# Fitting a minibinder to a WXG100 protein

A tryptophan sits in a loop between helices, at the edge of a binding site rich in tyrosine, methionine and leucine. It belongs to our target, a WXG100 family type VII secretion target from Lachnospiraceae, whose sequence here may cover just one domain.

Target sequence: MYEFDVVSMEHYCDEMRQVVSVMRDNLQNLENLVMGIHGSWQGEAEQIYEAKIIYVRYRYIMLLEFFERYIEVLEKSADICAENEESIRLKLINV

Starting binder, 94 residues: MEEEIVRLMNANMEQLEALIELITKISASDSSGSSEDKRVKEVLLSMMRDLAKMLKILIRMMKGKKSDKDEDEAIERAEKIIKRAEELEKAFEQ

A model of the two together, with the target as the first chain:
């Protein structure tokens, strides 16, 4: 038997969107800070650190995009469950 | 400068903790769990685990010989995230 709490699921999706939004802002702030290090750090250590930040940024963006897709899947599942519940209710009323 | 980077890394790890908690709550609220849904959760957890590992490395690269409480806390937080994500990944594989 399928159990799916539509109201809770919609709430969790909203919370995830908030988290993803904060993470995007944090990523931007991190990029700004790295630019400041470039002016303060010199030489090989700075270049290695920048290369790792670029890689982290790429992985960060991929994670956020995957989470946005996941949220969409969950919302579609919640919509389907809500439609099925309404269909069952209408059948029980029987016109 | 380094303090601000550590603070921002901590903020990011706090958000990763929130995402892991939300995945846990979602799994409890949806008992049907398709194999495709479990695979998506597994991939997301793996990506979060890898990101936490990379953030930990970045913090360690900033640490000198001197220990900093904020840096140590950030590293502990990253290790906790990595462990939690691994546990959930294994649970979904079962």
């Amino acid at each position: 038997m399928y159990e799916f709490d539509v109201v809770s699921m919609e709430h969790y999706c909203d919370e995830m969107r908030q988290v993803v939004s904060v993470m995007r802002d944090n990523l931007q702030n991190l990029e700004n800070l790295v630019m400041g290090i470039h002016g303060s750090w010199q030489g090989e250590a700075e270049q290695i650190y920048e290369a790792k930040i670029i890689y982290v940024r790429y992985r960060y963006i991929m994670l956020l995009e995957f989470f946005e897709r996941y949220i969409e899947v969950l919302e579609k599942s919640a919509d389907i469950c809500a439609e099925n519940e309404e269909s069952i209710r209408l059948k029980l009323i029987n016109v | 400068m380094e303090e601000e980077i550590v603070r921002l890394m901590n903020a990011n790890m706090e958000q990763l903790e929130a995402l892991i908690e939300l995945i846990t709550k979602i799994s409890a609220s949806d008992s049907s769990g398709s194999s495709e849904d479990k695979r998506v959760k597994e991939v997301l957890l793996s990506m979060m685990r890898d990101l936490a590992k990379m953030l930990k490395i970045l913090i360690r690269m900033m640490k000198g010989k001197k220990s900093d409480k904020d840096e140590d806390e950030a590293i502990e937080r990253a290790e906790k995230i990595i462990k939690r994500a691994e546990e959930l990944e294994k649970a979904f594989e079962q």

Every structure and every effect on binding described here is a computational prediction, not a measurement. Each variant adds mutations to the parent sequence, meaning the best binder so far, and is compared with it. Mutated positions always belong to the binder.

## L16→F/I23→T/V40→I

Problem: Binder L16 rests on target M23, I23 on target F67, and V40 on target Y70. What follows from L16→F/I23→T/V40→I?

Solution: The modelled interaction gets much weaker, and the binder shifts. F16 meets target Y60 and L63, I40 keeps Y70, and T23 only grazes M16 and Y70. A small polar threonine may cover F67 poorly, though the added bulk elsewhere could also matter.

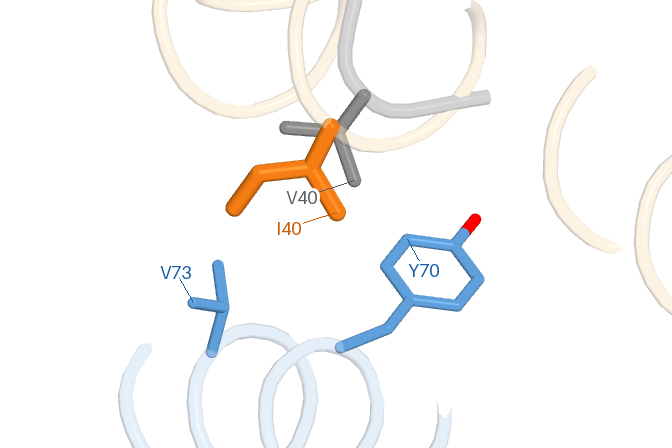
V40→I beside target Y70 and V73, with the old side chain gray, the new one orange and target residues blue. Here and below, any dashes link polar atoms that lie close in one sampled model; the text follows the consensus of the predictions, so the two can differ.

## I26→V/S31→F/M48→L

Problem: Binder I26 nestles among target M9, Y12, M16 and L74, S31 brushes target E3, and M48 lies against target L63 and F67. How does I26→V/S31→F/M48→L fare?

Solution: The predicted loss is large, with no reliable placement of the binder. Branched leucine may fit worse than flexible methionine, or phenylalanine may disturb the loop, but there are no trustworthy contacts to check.

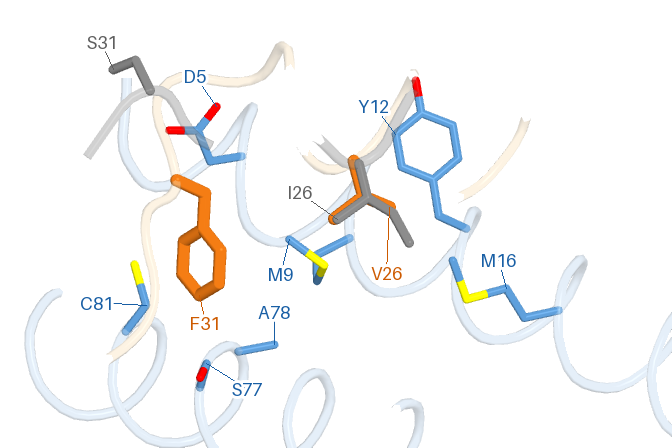
I26→V and S31→F with target residues including D5, M9, Y12 and M16.

## M1→V/A11→Y/K41→V

Problem: Binder M1 touches target G36 and I37, A11 skims target N26, and K41 lies along target Y70. What does M1→V/A11→Y/K41→V do?

Solution: The modelled interaction weakens sharply, and the binding position becomes uncertain. Valine lacks the reach of methionine or lysine, and tyrosine needs far more room than alanine. Any of these could contribute.

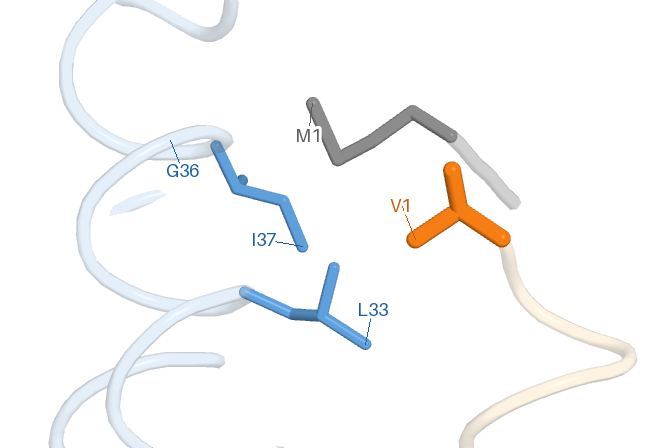
M1→V, overlaid on the parent's pose, near target L33, G36 and I37.

## E4→L/D37→E

Problem: Binder E4 leans on target L33, while D37 hardly reaches target Y70. Where does E4→L/D37→E lead?

Solution: It brings a predicted loss. E37 reaches target V73 and hydrogen-bonds to S77, but L4 finds no lasting partner, and binder L22 leaves target Y12. The new hydrogen bond apparently cannot offset the packing lost.

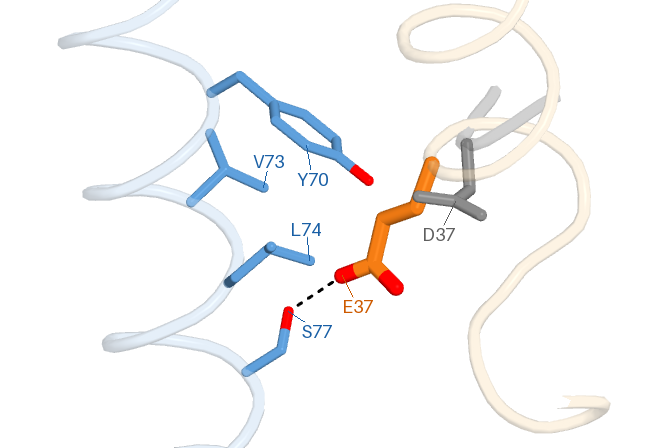
D37→E with target Y70, V73, L74 and S77.

## L22→F/L51→I

Problem: Binder L22 sits against target Y12, E15 and M16, and L51 against target Y60. What happens with L22→F/L51→I, where both stay hydrophobic?

Solution: A large predicted loss follows, without a dependable pose. Shape may be the issue: phenylalanine is bulkier than leucine, and isoleucine branches closer to the backbone. Their effects cannot be separated.

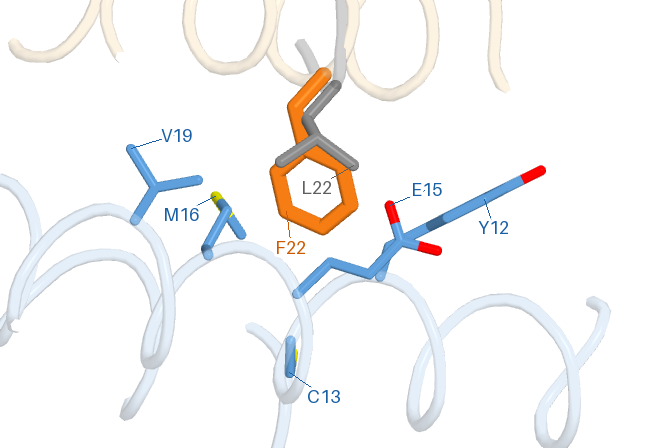
L22→F, overlaid on the parent's pose, near target Y12, E15, M16 and V19.

## Q15→S/L44→M/M54→R

Problem: Binder Q15 covers target V19, V22 and M23, L44 meets target F66, F67 and Y70, and M54 touches target Y55 and V56. What comes of Q15→S/L44→M/M54→R?

Solution: The modelled interaction is far weaker, and no convincing arrangement emerges. Serine could leave a gap, methionine could fit the aromatic cluster differently, and arginine puts positive charge near target R59. All remain guesses.

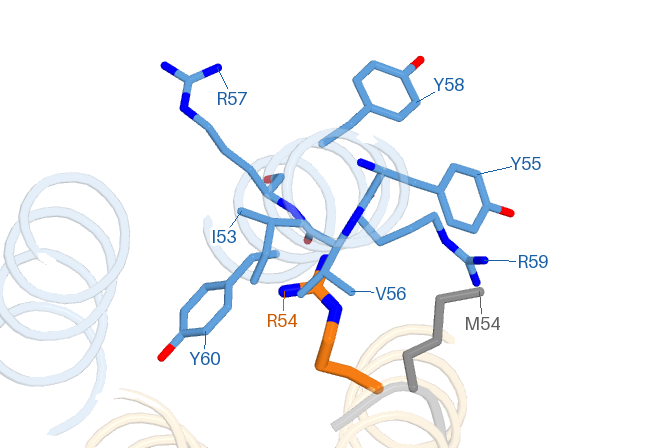
M54→R, overlaid on the parent's pose, near target Y55, V56, R57 and R59.

## D37→T/M61→I

Problem: Binder D37 grazes target Y70, and M61 rests on target Y49 and K52. Does D37→T/M61→I make a difference?

Solution: Predicted binding is about unchanged, so the parent sequence stays. T37 picks up target V73, while I61 keeps K52 and lets go of Y49. These peripheral changes may be minor or may cancel.

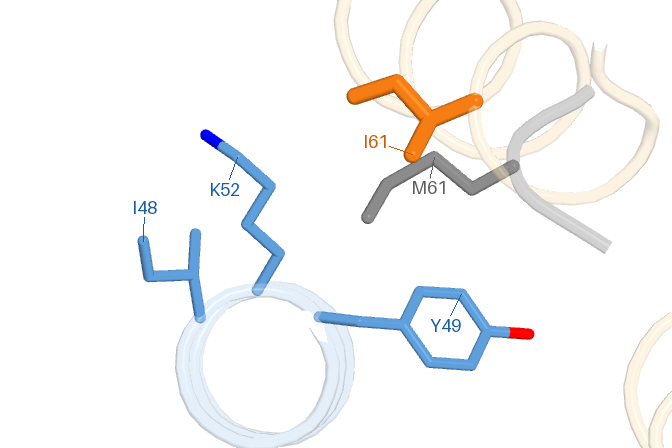
M61→I with target I48, Y49 and K52.

## I5→M/N12→S/M54→I

Problem: Binder I5 touches target L33 and I37, and M54 target Y55 and V56. Binder N12 contacts target N26 and hydrogen-bonds to Y60. What is the effect of I5→M/N12→S/M54→I?

Solution: The modelled interaction holds roughly level, and the parent is kept. M5 lies on target L30 and L33, S12 preserves the bond to Y60, and I54 only brushes V56. Close packing at binder position 54 seems dispensable here.

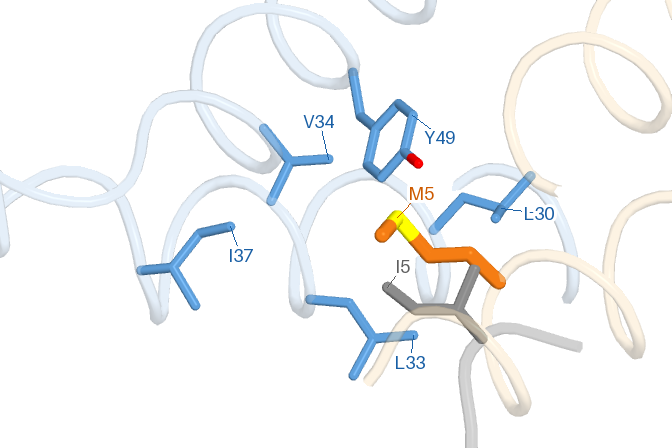
I5→M with target L30, L33, V34, I37 and Y49.

## D30→N/L44→V

Problem: Binder D30 touches target F4, and L44 reaches target F66, F67 and Y70. How does the interface respond to D30→N/L44→V?

Solution: There is a large predicted loss. N30 keeps target F4, but V44 holds only F66 and F67, and packing along the binder's first helix also thins. Valine is probably too short to reach Y70, although the charge removed at position 30 could contribute.

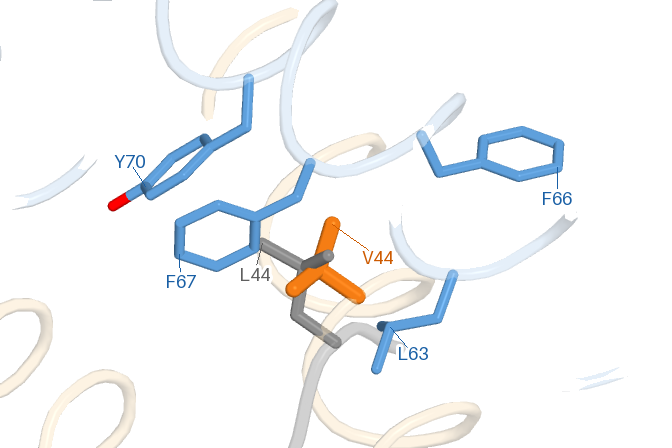
L44→V with target L63, F66, F67 and Y70.

## E2→Q/M54→Q

Problem: Binder E2 is barely in touch with target W41, and M54 lies on target Y55 and V56. What does E2→Q/M54→Q bring?

Solution: The prediction hardly moves, leaving the parent in place. Q2 skims target Y49, while Q54 keeps Y55 and hydrogen-bonds to K52. Position 54 seems to accept a neutral polar side chain too.

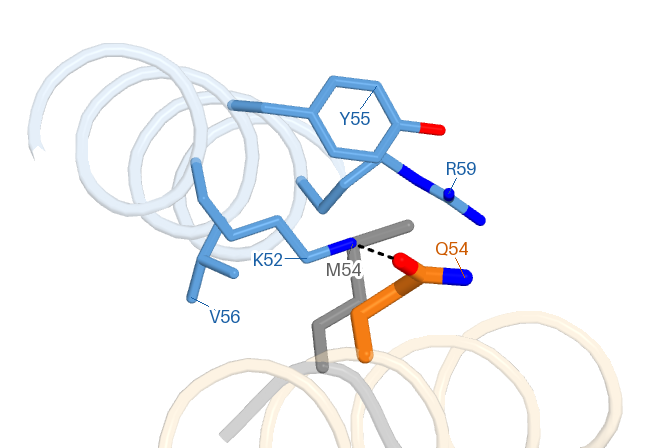
M54→Q with target K52, Y55, V56 and R59.

## Q15→L/K25→V/I26→M

Problem: Binder Q15 contacts target V19, V22 and M23, K25 target Y12, and I26 target M9, Y12, M16 and L74. How does Q15→L/K25→V/I26→M compare?

Solution: The modelled interaction gets weaker, although each new side chain keeps its predecessor's partners. Elsewhere, binder N12 switches its hydrogen bond from target Y60 to N26, but that also occurred in variants with no predicted loss. The contacts offer no clear explanation.

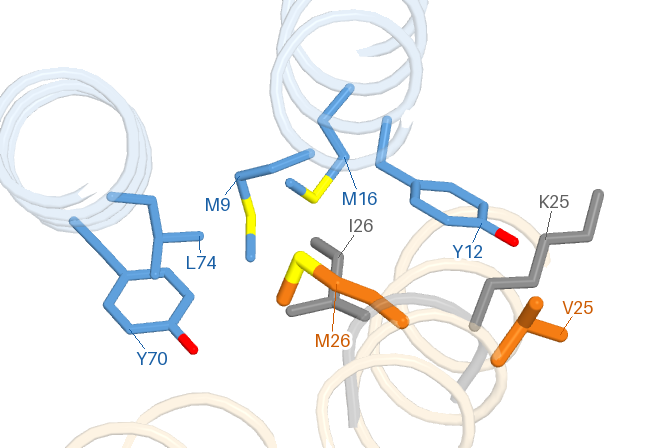
I26→M and K25→V with target M9, Y12, M16, Y70 and L74.

## N12→L/A18→M/I26→V

Problem: Binder N12 meets target N26 and hydrogen-bonds to Y60, A18 grazes target V19, and I26 sits among target M9, Y12, M16 and L74. What results from N12→L/A18→M/I26→V?

Solution: The modelled interaction gets stronger, and this variant becomes the parent sequence. L12 spreads across target M23, N26, L27 and Y60, with a backbone hydrogen bond to Y60. M18 still only grazes V19, and V26 keeps M9, Y12 and L74. Binder Q15 gains a hydrogen bond to target N26.

Leucine's broader packing is a plausible cause, though it is not tested alone. Since I26→V appears here too, it probably does not explain the earlier large loss by itself.

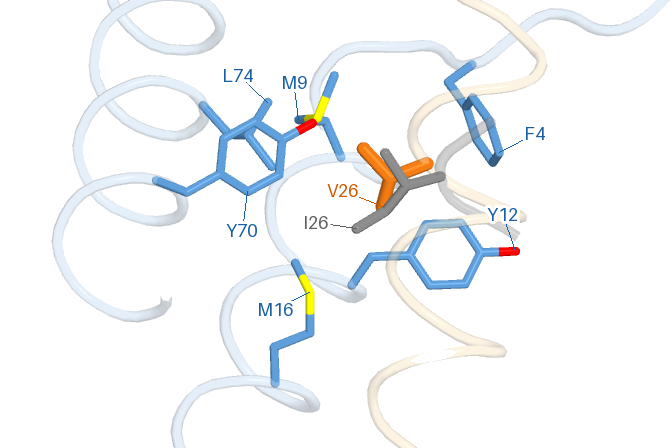
I26→V with target F4, M9, Y12, M16, Y70 and L74.

## Q15→M/A85→L

Problem: Binder Q15 now touches target V19 and M23 and hydrogen-bonds to N26, while A85 in the third helix faces target F66. What does Q15→M/A85→L change?

Solution: The result is a predicted loss and a different pose. M15 lands on target V56, R59, Y60 and L63, and L85 has no lasting contact. Losing glutamine's hydrogen bond or crowding F66 might favor the rearrangement.

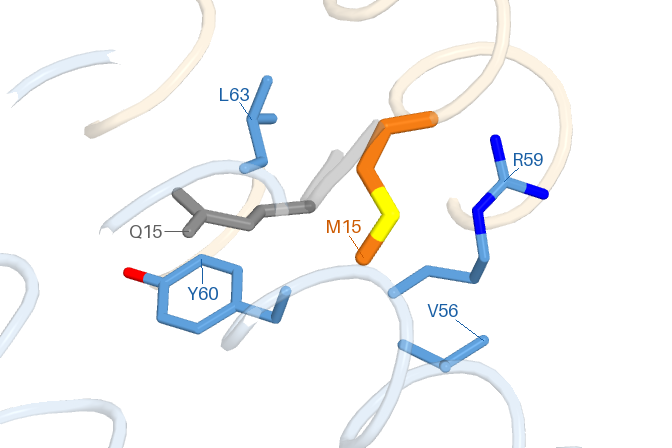
Q15→M, with the parent overlaid on the new pose, near target V56, R59, Y60 and L63.

## L19→I/E89→D

Problem: Binder L19 contacts target M16, V19, V20, M23 and F67. Binder E89 touches target F66 and forms a salt bridge with R69. What follows from L19→I/E89→D?

Solution: A predicted gain makes this the new parent sequence. I19 keeps the same target partners except V20, D89 retains both F66 and the salt bridge, and binder L51 adds target R59. Isoleucine may fit more snugly, or the shorter acid may pay less for being held still, but the contacts do not settle it.

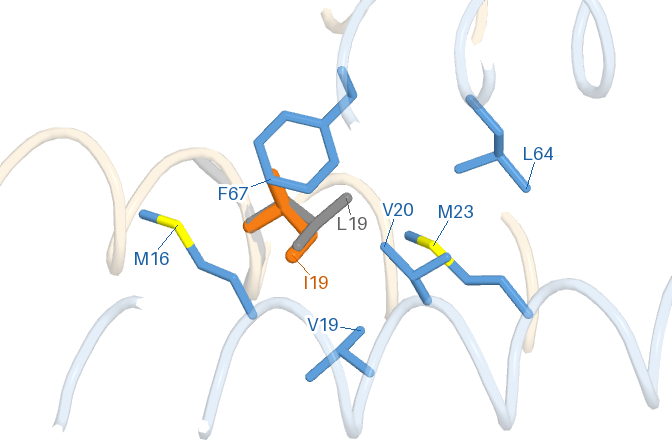
L19→I with target M16, V19, V20, M23, L64 and F67.

## E4→K/K53→E/R60→E

Problem: Binder E4 rests on target L33, whereas K53 and R60 have no regular partner on the target. What do the charge reversals E4→K/K53→E/R60→E do?

Solution: The modelled interaction becomes much weaker, and the binder sits differently. None of the new residues holds a contact. Altered electrostatics, within the binder or between the proteins, may be responsible, but direct contacts explain little.

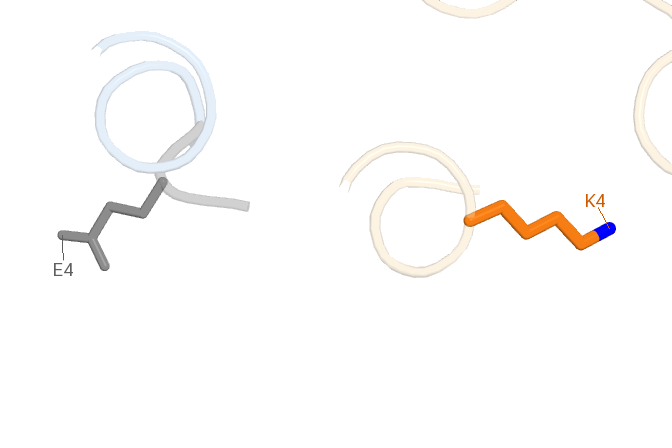
E4→K, with the parent overlaid on the new pose and no target residue near enough to draw.

## L8→F/L12→T/E36→I

Problem: Binder L8 touches target N26, N29, L30 and L33, and L12 target M23, N26, L27 and Y60. Binder E36 has no steady partner. How does L8→F/L12→T/E36→I fare?

Solution: Predicted binding stays much the same, and the parent stands. F8 keeps target N26 and L30 and reaches V56 and Y60. T12 touches Y60 and hydrogen-bonds to N26, while I36 remains unengaged. The larger ring may compensate for the smaller threonine, so leucine is not the only option at position 12.

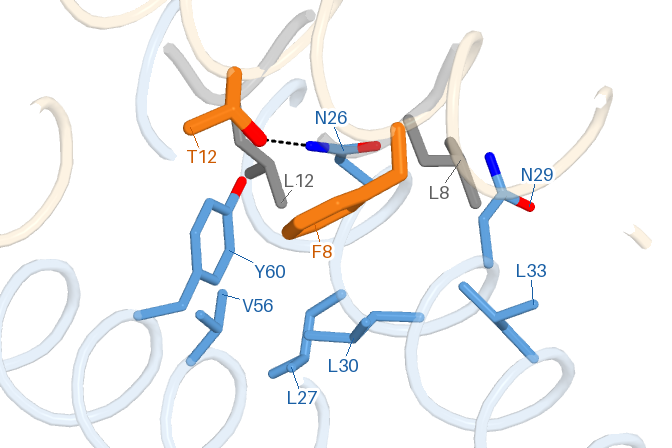
L8→F and L12→T with target residues including N26, L30, V56 and Y60.

## L8→Y/I19→V

Problem: Binder L8 lies on target N26, N29, L30 and L33, and I19 on target M16, V19, M23 and F67. What comes of L8→Y/I19→V?

Solution: The modelled interaction gets weaker. Y8 touches only target N29 and L33, V19 of the binder keeps only target F67, and binder L12 loses target M23 and L27. Valine probably underfills its space, and tyrosine's hydroxyl may keep the ring from settling as phenylalanine did.

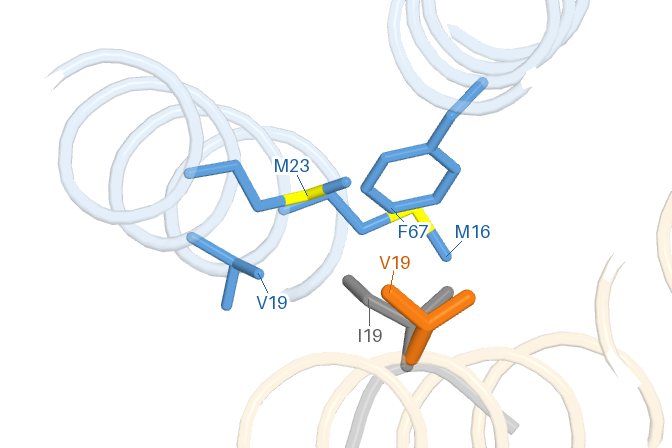
I19→V with target M16, V19, M23 and F67.

## A11→G/D50→V

Problem: Binder A11 brushes target N26. Binder D50, which initially paired with target R59, has no steady contact in this parent. What happens with A11→G/D50→V?

Solution: Predicted binding is about level, but the pose differs. V50 lies on target V19, V22 and M23, and G11 skims L63. A new hydrophobic side chain may support another arrangement without improving on the old one, and the parent is retained.

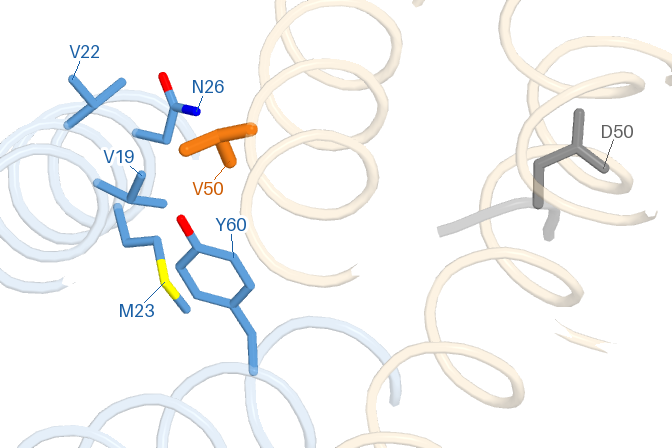
D50→V, with the parent overlaid on the new pose, near target V19, V22, M23, N26 and Y60.

## What this target wants

The best design carries N12→L/A18→M/L19→I/I26→V/E89→D. Its modelled interaction is stronger than the starting binder's, and its interface is predicted with confidence.

Final sequence: MEEEIVRLMNALMEQLEMIIELITKVSASDSSGSSEDKRVKEVLLSMMRDLAKMLKILIRMMKGKKSDKDEDEAIERAEKIIKRAEELDKAFEQ

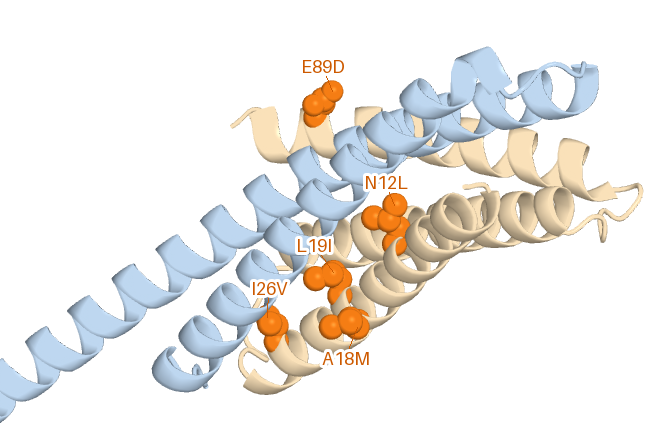
The final complex, with the target pale blue, the binder pale orange and the mutated side chains as orange spheres.

The predictions favor medium-sized hydrophobic side chains along the target's helices. On the binder's first helix, L8 covers target L30 and L33, L12 spans M23, L27 and Y60, and I19 sits among M16, M23 and F67. Binder L22 adds target M16, I23 meets F67, and V26 fills the patch around M9, Y12 and L74. On the second helix, binder L44 engages target F66, F67 and Y70, M48 meets L63 and F67, and L51 meets Y60.

The favored polar groups have specific partners: binder Q15 hydrogen-bonds to target N26, and an acid at binder position 89 pairs with target R69. Binder positions 37, 54 and 61 appear more forgiving.

The predictions discourage shortening binder I19 or L44 to valine, making I23 polar, enlarging L22 or A85, and reversing several surface charges together. Every variant replacing binder E4, Q15 or L44 shows a predicted loss. Because all mutations come in groups, these are cautions about combinations, and single positions remain untested. Overall, the models favor a close fit of shape over simply adding hydrophobic bulk.